# Nanobody variants against a DUF1877 domain-containing protein

The nanobody covered a surface of helices and loops on a DUF1877 domain-containing protein from Pseudomonadota, where methionines and aromatic rings lay beside several acidic side chains. Every structure and outcome described here was computed, and none rests on a binding measurement.

Target sequence: MSMTLWLNIRDDETYESNGEDHSAVFYLQEPLDALADKLNVTPLSAFYDDTDVRYNMDETGEFDDAEEGWPASAANWFPAEAVLSSVSVILDHLQTNPEALTTTDGWKQEDVIEDLTDFKSELERAAAQSKTVHLCIVM

Starting nanobody: QLQLVESGGGLVQAGGSLRLSCTASGSTIFMGWFRQGPGKEREFVASINFVSGSTYYVDSVKGRFTISRDNAKNTLYLQMNSLKSEDTAVYYCAALAIEDGENYDHWGKGTRVTVSS

Computed backbone of the complex, before any changes:
């Protein structure tokens, strides 16, 4: 079983998730954080949320799995505009600078560009509605 | 293999304080504290985001426990104040490491906290 990132968009006390995996961004976290520092933007890992991890590792049975959801109030949320700003700067850089991203796990810069392009599309929609989001670590 | 070593448990009177530590042998993507009291299921206690510093606590410990991390020492702390008898448990450090195709969750052996009346 692999871990990945899903983009969740908060809607009052619930949230939406399209269930799309963004594994290249997840597994290349370290080089992406280094790039964010170089570009003077907030690293994407600052927007990660560990609620799903917390609830999956808890044994009290409060939640069966992520598909039934945990309440939005259990998680941390960030302005979609803030996340979009970092994604946009990083994506633009990768699209104009071949081999800018050091890769070590069989993931390519092209895979990261695909993941970030998908994030950007969803984030533009969420930012237009002034919503909050997070990058959910999914086990 | 990632190793997690907890310390700082012990016997303390109600109202007292303890500080737990957990040192990780390598990089992690999640670290947090869990506990298992006598005859109970293991429950989440606290976690911290390593970049933003955002913290989460189970309701029963809010205002009494503080989680923190020393990135230079790769060490996670849990400062426990105003301890109550219901805080009696084995406290576990837990972490996730990035390893393709393997079990991601790692647990320390635990450190025992006993709160006496």

Numbering runs sequentially along each chain and follows no antibody scheme. In the starting model, the binder's CDR3 loop lay against target M3, F26 and Y27, its CDR1 reached target F26 and the stretch from D50 to M57, and its CDR2 met target S45 and A46. Binder framework residues covered target R54 and M57 through T60. Each round tested one swap against the parent sequence, meaning the best design up to that point.

## Round 1: D105F

The CDR3 swap D105F came out ahead in the prediction. The aspartate had only grazed target M57, whereas the phenylalanine rested against both V53 and M57. A nonpolar ring probably suited these hydrophobic neighbours better than a carboxylate, which is costly to remove from water.

Contacts also shifted elsewhere: binder I29 gained target Q29 and Y48, binder F30 exchanged target V53 and R54 for Y48, and binder L96 lost target M139. D105F entered the parent sequence.

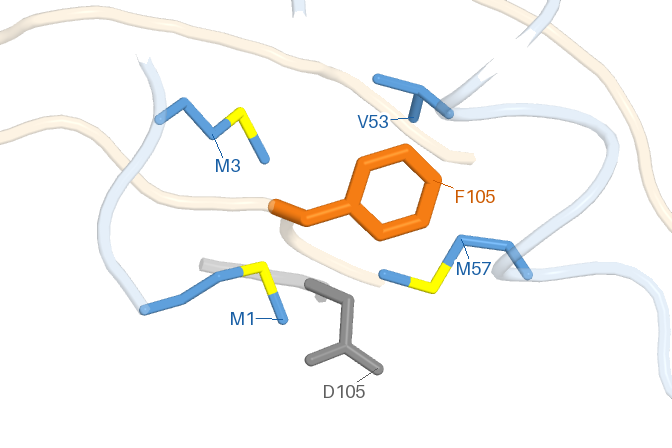
D105F beside target M1, M3, V53 and M57, with the old side chain in gray, the new one in orange and target residues in blue. Throughout, dashed lines are the polar contacts of just the one model drawn; the discussion ignores those that don't recur across predictions.

## Round 2: N103L

N103L, also in CDR3, came out behind in the prediction. The asparagine had touched target M3, F26 and Y27 and formed a hydrogen bond with Y27. Leucine reached only target M1 and M3, and binder F30 lost target Y48, D49 and I137 while regaining V53. The added hydrophobic surface apparently did not make up for leaving the two aromatic rings, and the swap was dropped.

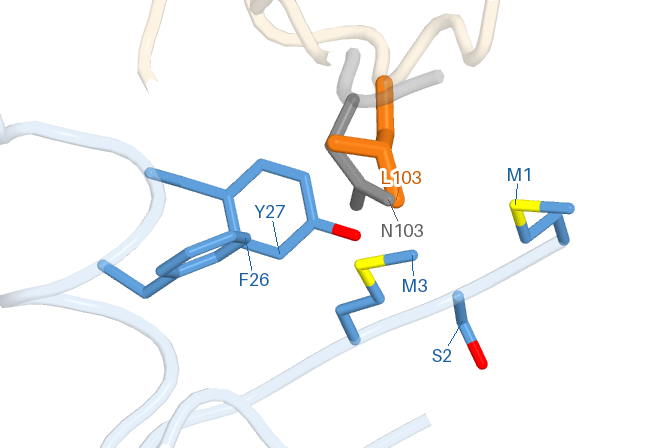
N103L with target M1, S2, M3, F26 and Y27.

## Round 3: S52L

With S52L in CDR2, the design came out far behind in the prediction. The small serine had sat against target A46. The leucine variant could not be placed reliably on the target, so there were no new contacts to explain the result. The parent sequence kept S52.

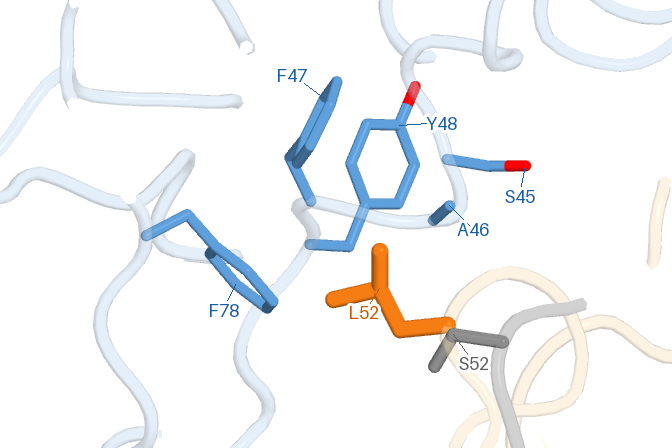
S52L laid onto the parent's pose, near target S45, A46, F47, Y48 and F78.

## Round 4: V51F

The prediction put the neighbouring CDR2 swap, V51F, far behind the parent sequence. Valine had rested on target S45 and A46, and the phenylalanine variant gave no dependable binding arrangement. A large ring may have been hard to fit against this helical stretch, although that remained a guess without a trustworthy model. V51 stayed.

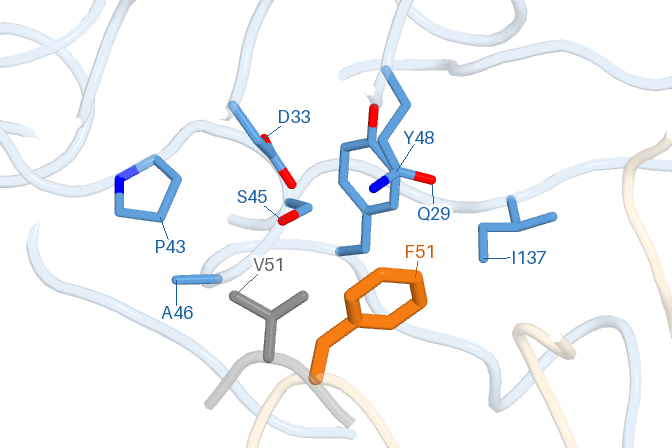
V51F among target Q29, D33, P43, S45, A46 and Y48.

## Round 5: F30R

F30R, in CDR1, came out far behind in the prediction. The phenylalanine had lain against target Y48, D49, D50 and I137, but with arginine the nanobody's position on the target was uncertain. Replacing a ring with a flexible, charged chain plausibly sacrificed the fit against target Y48 and I137. The swap was not carried forward.

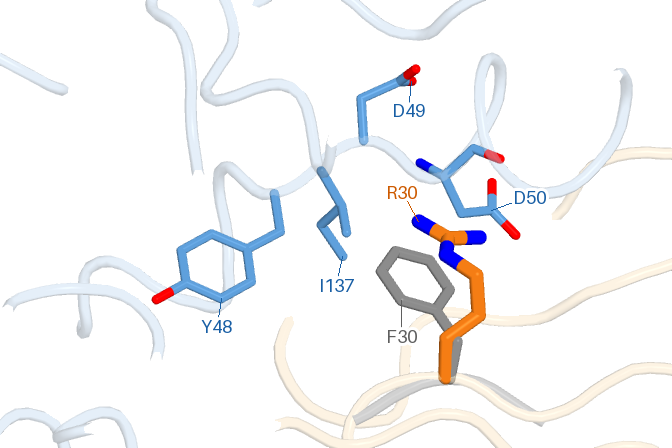
F30R superimposed on the parent's pose, with target Y48, D49, D50 and I137.

## Round 6: N103A

Shortening a CDR3 side chain with N103A brought the design out ahead in the prediction. Alanine gave up the asparagine's hydrogen bond to target Y27 but still touched M3, F26 and Y27, and its backbone formed a hydrogen bond with the backbone of target M1. Binder W107 also picked up a contact with target M57.

A methyl group seemed sufficient here, and its small size may have let the loop settle against the target's N-terminus. The parent sequence now carried D105F and N103A.

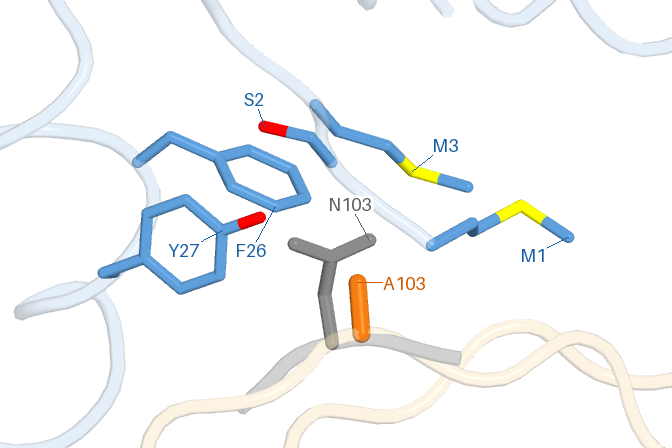
N103A next to target M1, S2, M3, F26 and Y27.

## Round 7: I29Y

In CDR1, I29Y came out behind in the prediction. Isoleucine had contacted both Q29 and Y48 of the target, and tyrosine kept only Q29. The flat, rigid ring presumably could not reach target Y48 as the branched aliphatic chain had. The parent sequence was unchanged.

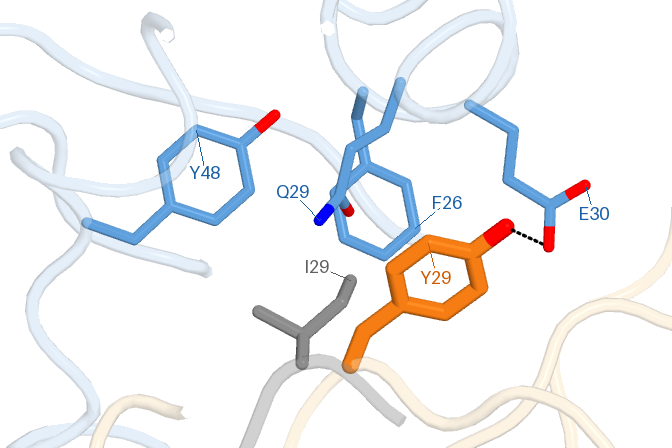
I29Y with target F26, Q29, E30 and Y48.

## Round 8: F30R

F30R, this time on the parent sequence containing N103A, came out behind in the prediction. The arginine formed a salt bridge with target D50 but lost the phenylalanine's contacts with Y48, D49 and I137. Binder I29 also left target Y48, and binder R42 lost hydrogen bonds to the backbones of target M57 and E59. The charge pair apparently fell short of replacing the ring's broad fit, and F30 was retained.

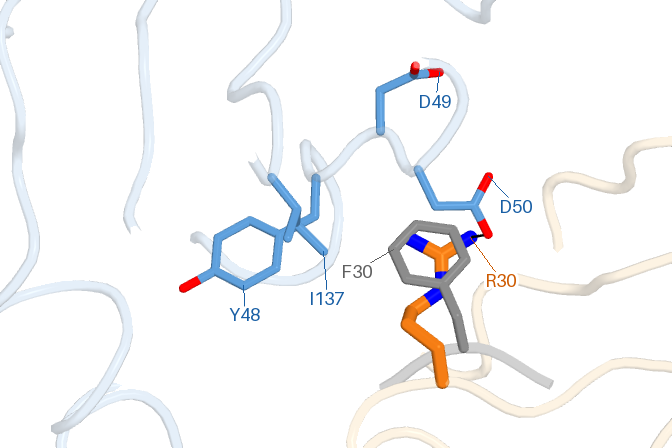
F30R beside target Y48, D49, D50 and I137.

## Round 9: S52Y

The CDR2 variant S52Y finished behind the parent sequence in the prediction. Where serine had touched target A46, tyrosine lay against target F78. Binder Y56 gained a hydrogen bond to the backbone of target N76, while binder N49 lost its own to the backbone of target S45. The larger residue may have drawn CDR2 away from target S45 and A46 for too little in return, and it was not kept.

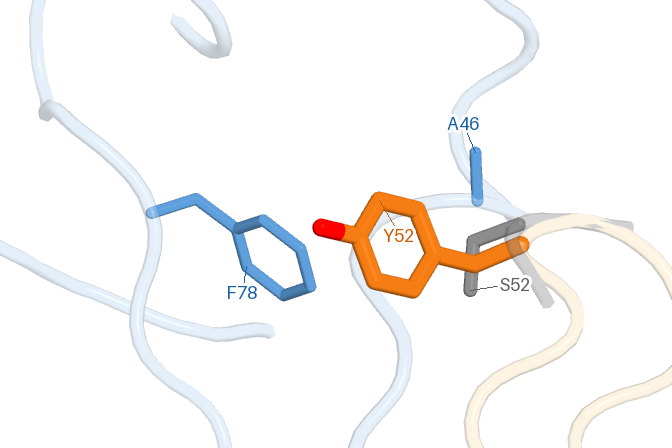
S52Y with target A46 and F78.

## Round 10: I29L

The conservative CDR1 swap I29L came out ahead in the prediction. Leucine touched target Q29 and Y48 just as isoleucine had, so the contacts did not explain the gain. Moving the branch one carbon farther from the backbone may have eased the fit. I29L joined D105F and N103A in the parent sequence.

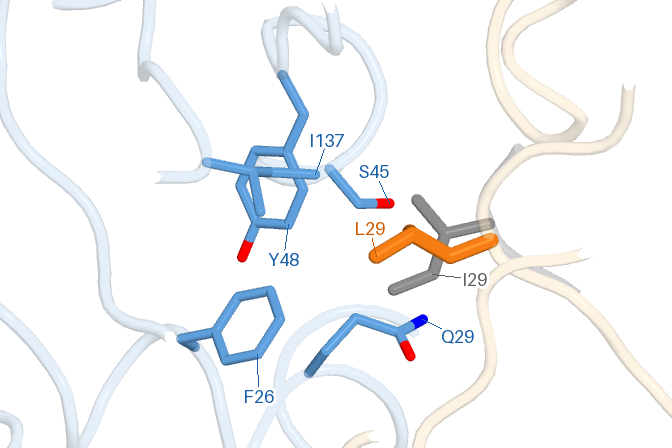
I29L near target F26, Q29, S45, Y48 and I137.

## Round 11: F30Y

Adding a hydroxyl in CDR1 through F30Y left the design far behind in the prediction. Tyrosine stayed in contact with target D50 but lost Y48, D49 and I137. A hydroxyl needs both room and a hydrogen-bonding partner, and the site occupied by the phenylalanine may have lacked one or the other. The parent sequence kept F30.

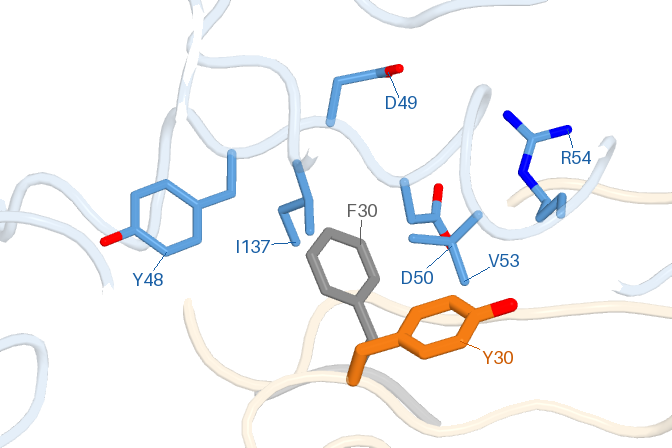
F30Y among target Y48, D49, D50, V53, R54 and I137.

## Round 12: L29M

L29M came out behind in the prediction. The methionine in CDR1 kept the leucine's contact with target Q29 but exchanged target Y48 for F26. Next to it, binder F30 lost target Y48, D49 and I137 and gained V53. This suggested that binder position 29 helped seat the adjacent ring, a job less suited to a flexible, unbranched chain. Leucine stayed.

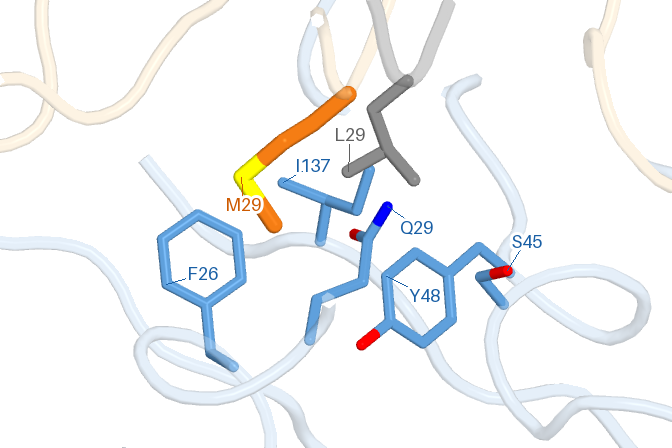
L29M with target F26, Q29, S45, Y48 and I137.

## Round 13: N49L

At the start of CDR2, N49L came out far behind in the prediction. The asparagine had formed a hydrogen bond with the backbone of target S45, which a leucine side chain cannot do. Leucine instead lay against target Y48, D49 and D50, the surface used by binder F30. That ring lost target Y48 and D49, and binder L29 moved from target Y48 to F26.

Binder Y56 gained a contact with target D50 and a hydrogen bond to target N76, but the missing anchor and the competition with CDR1 probably outweighed these. The swap was discarded.

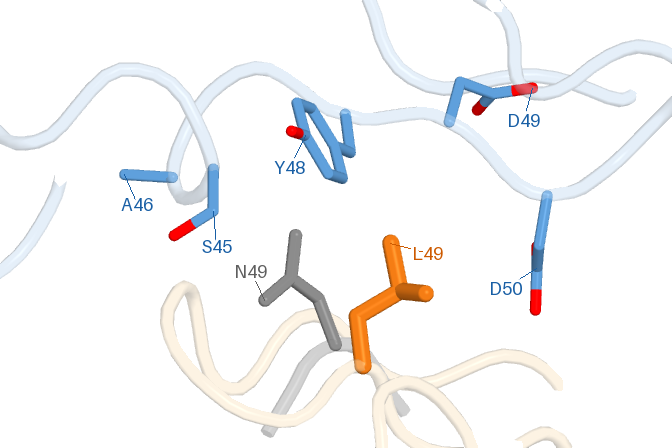
N49L beside target S45, A46, Y48, D49 and D50.

## Round 14: A103R

The prediction placed A103R far behind the parent sequence. The arginine in CDR3 touched target F26, Y27 and Q29 and formed hydrogen bonds with Q29 and the F26 backbone. However, the alanine's backbone bond to target M1 and its contact with M3 disappeared. Binder L29 also lost target Q29, binder E41 lost target T60, and binder R42 lost its backbone pairing with target E59. Accommodating the long side chain seemed to disturb even distant parts of the interface, and A103 remained.

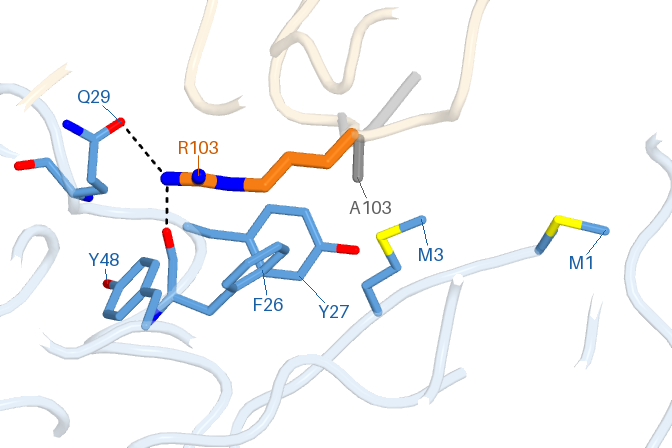
A103R with target M1, M3, F26, Y27, Q29 and Y48.

## Round 15: F105L

F105L, in CDR3, came out about level with the parent sequence in the prediction. Phenylalanine had by now been touching target M1, V53 and M57. Leucine kept M1 and M57 and traded V53 for M3 and M139. Methionine side chains are flexible, which may have let this patch accept either hydrophobic shape. With no clear gain, the parent sequence kept F105.

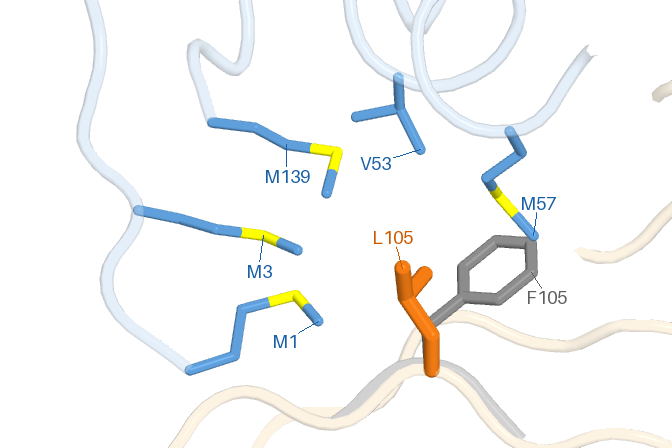
F105L among target M1, M3, V53, M57 and M139.

## Round 16: A103F

With A103F in CDR3, the design came out far behind in the prediction. Like alanine, phenylalanine contacted target M3, F26 and Y27, and binder L29 gained target F26, but the backbone hydrogen bond to target M1 was lost. Asparagine, leucine and arginine had lacked that bond too, suggesting that only a small residue allowed the two backbones to meet. The swap was dropped.

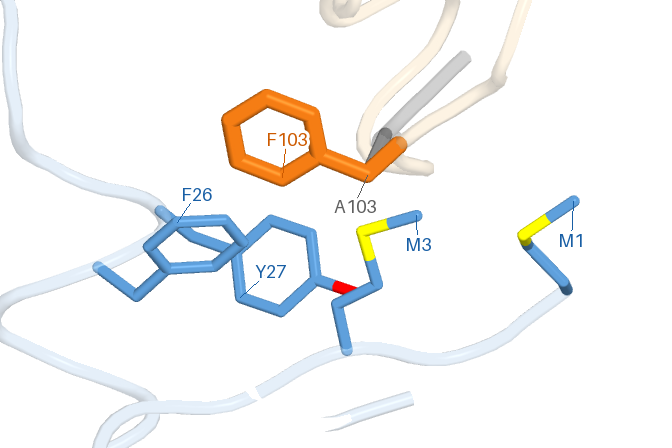
A103F next to target M1, M3, F26 and Y27.

## Round 17: V51L

The CDR2 swap V51L ended far behind in the prediction. Both side chains touched target P43, S45 and A46, and the variant added contacts from binder L29 to target F26 and from binder E43 to target T60. The contacts therefore did not account for the result. Together with V51F, it hinted that this site had little room for anything larger than valine, which was retained.

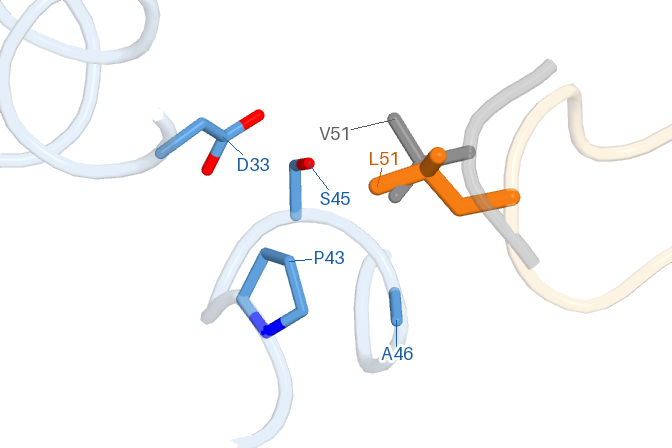
V51L with target D33, P43, S45 and A46.

## The design with I29L, N103A and D105F

The best design overall carried I29L, N103A and D105F. It came out far ahead of the starting nanobody in the prediction, and its interface was modelled with confidence.

Final nanobody: QLQLVESGGGLVQAGGSLRLSCTASGSTLFMGWFRQGPGKEREFVASINFVSGSTYYVDSVKGRFTISRDNAKNTLYLQMNSLKSEDTAVYYCAALAIEDGEAYFHWGKGTRVTVSS

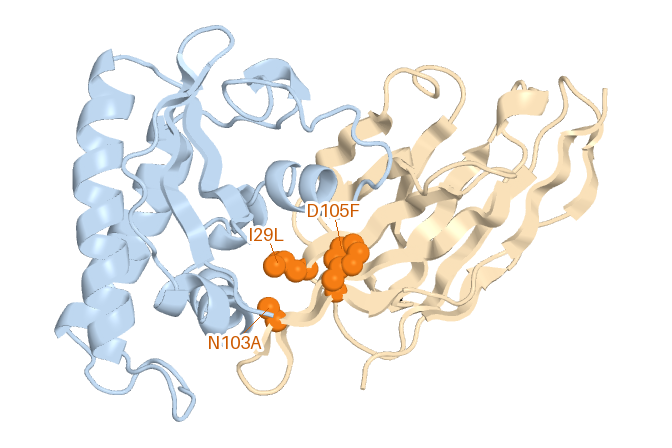
The whole final complex, with the target in pale blue, the binder in pale orange and the side chains changed by I29L, N103A and D105F as orange spheres.

## What the predictions favored against this target

In CDR3, the predictions favored a hydrophobic residue at binder position 105 against target M1 and M57, with phenylalanine and leucine about equal. At position 103 they favored alanine, which touched target M3, F26 and Y27 while pairing with the M1 backbone. In CDR1, they preferred leucine at 29 and phenylalanine at 30, both against target Y48. In CDR2, they preferred asparagine at 49, bonded to the backbone of target S45, and the compact V51 and S52 beside target A46.

Other binder residues supported the modelled interface but were never varied. F34 met target M57, F44 and Y56 met target R54, and R42 formed a salt bridge with target E59. L96 lay against target M3 and I137, and I98 against target F26 and Y27.

The predictions argued against larger side chains at binder positions 51, 52 and 103, tyrosine or methionine at 29, arginine or tyrosine at 30, and leucine at 49. Overall, they favored closely fitting nonpolar side chains and preserved hydrogen bonds to the target's backbone over new polar contacts gained at the expense of that fit.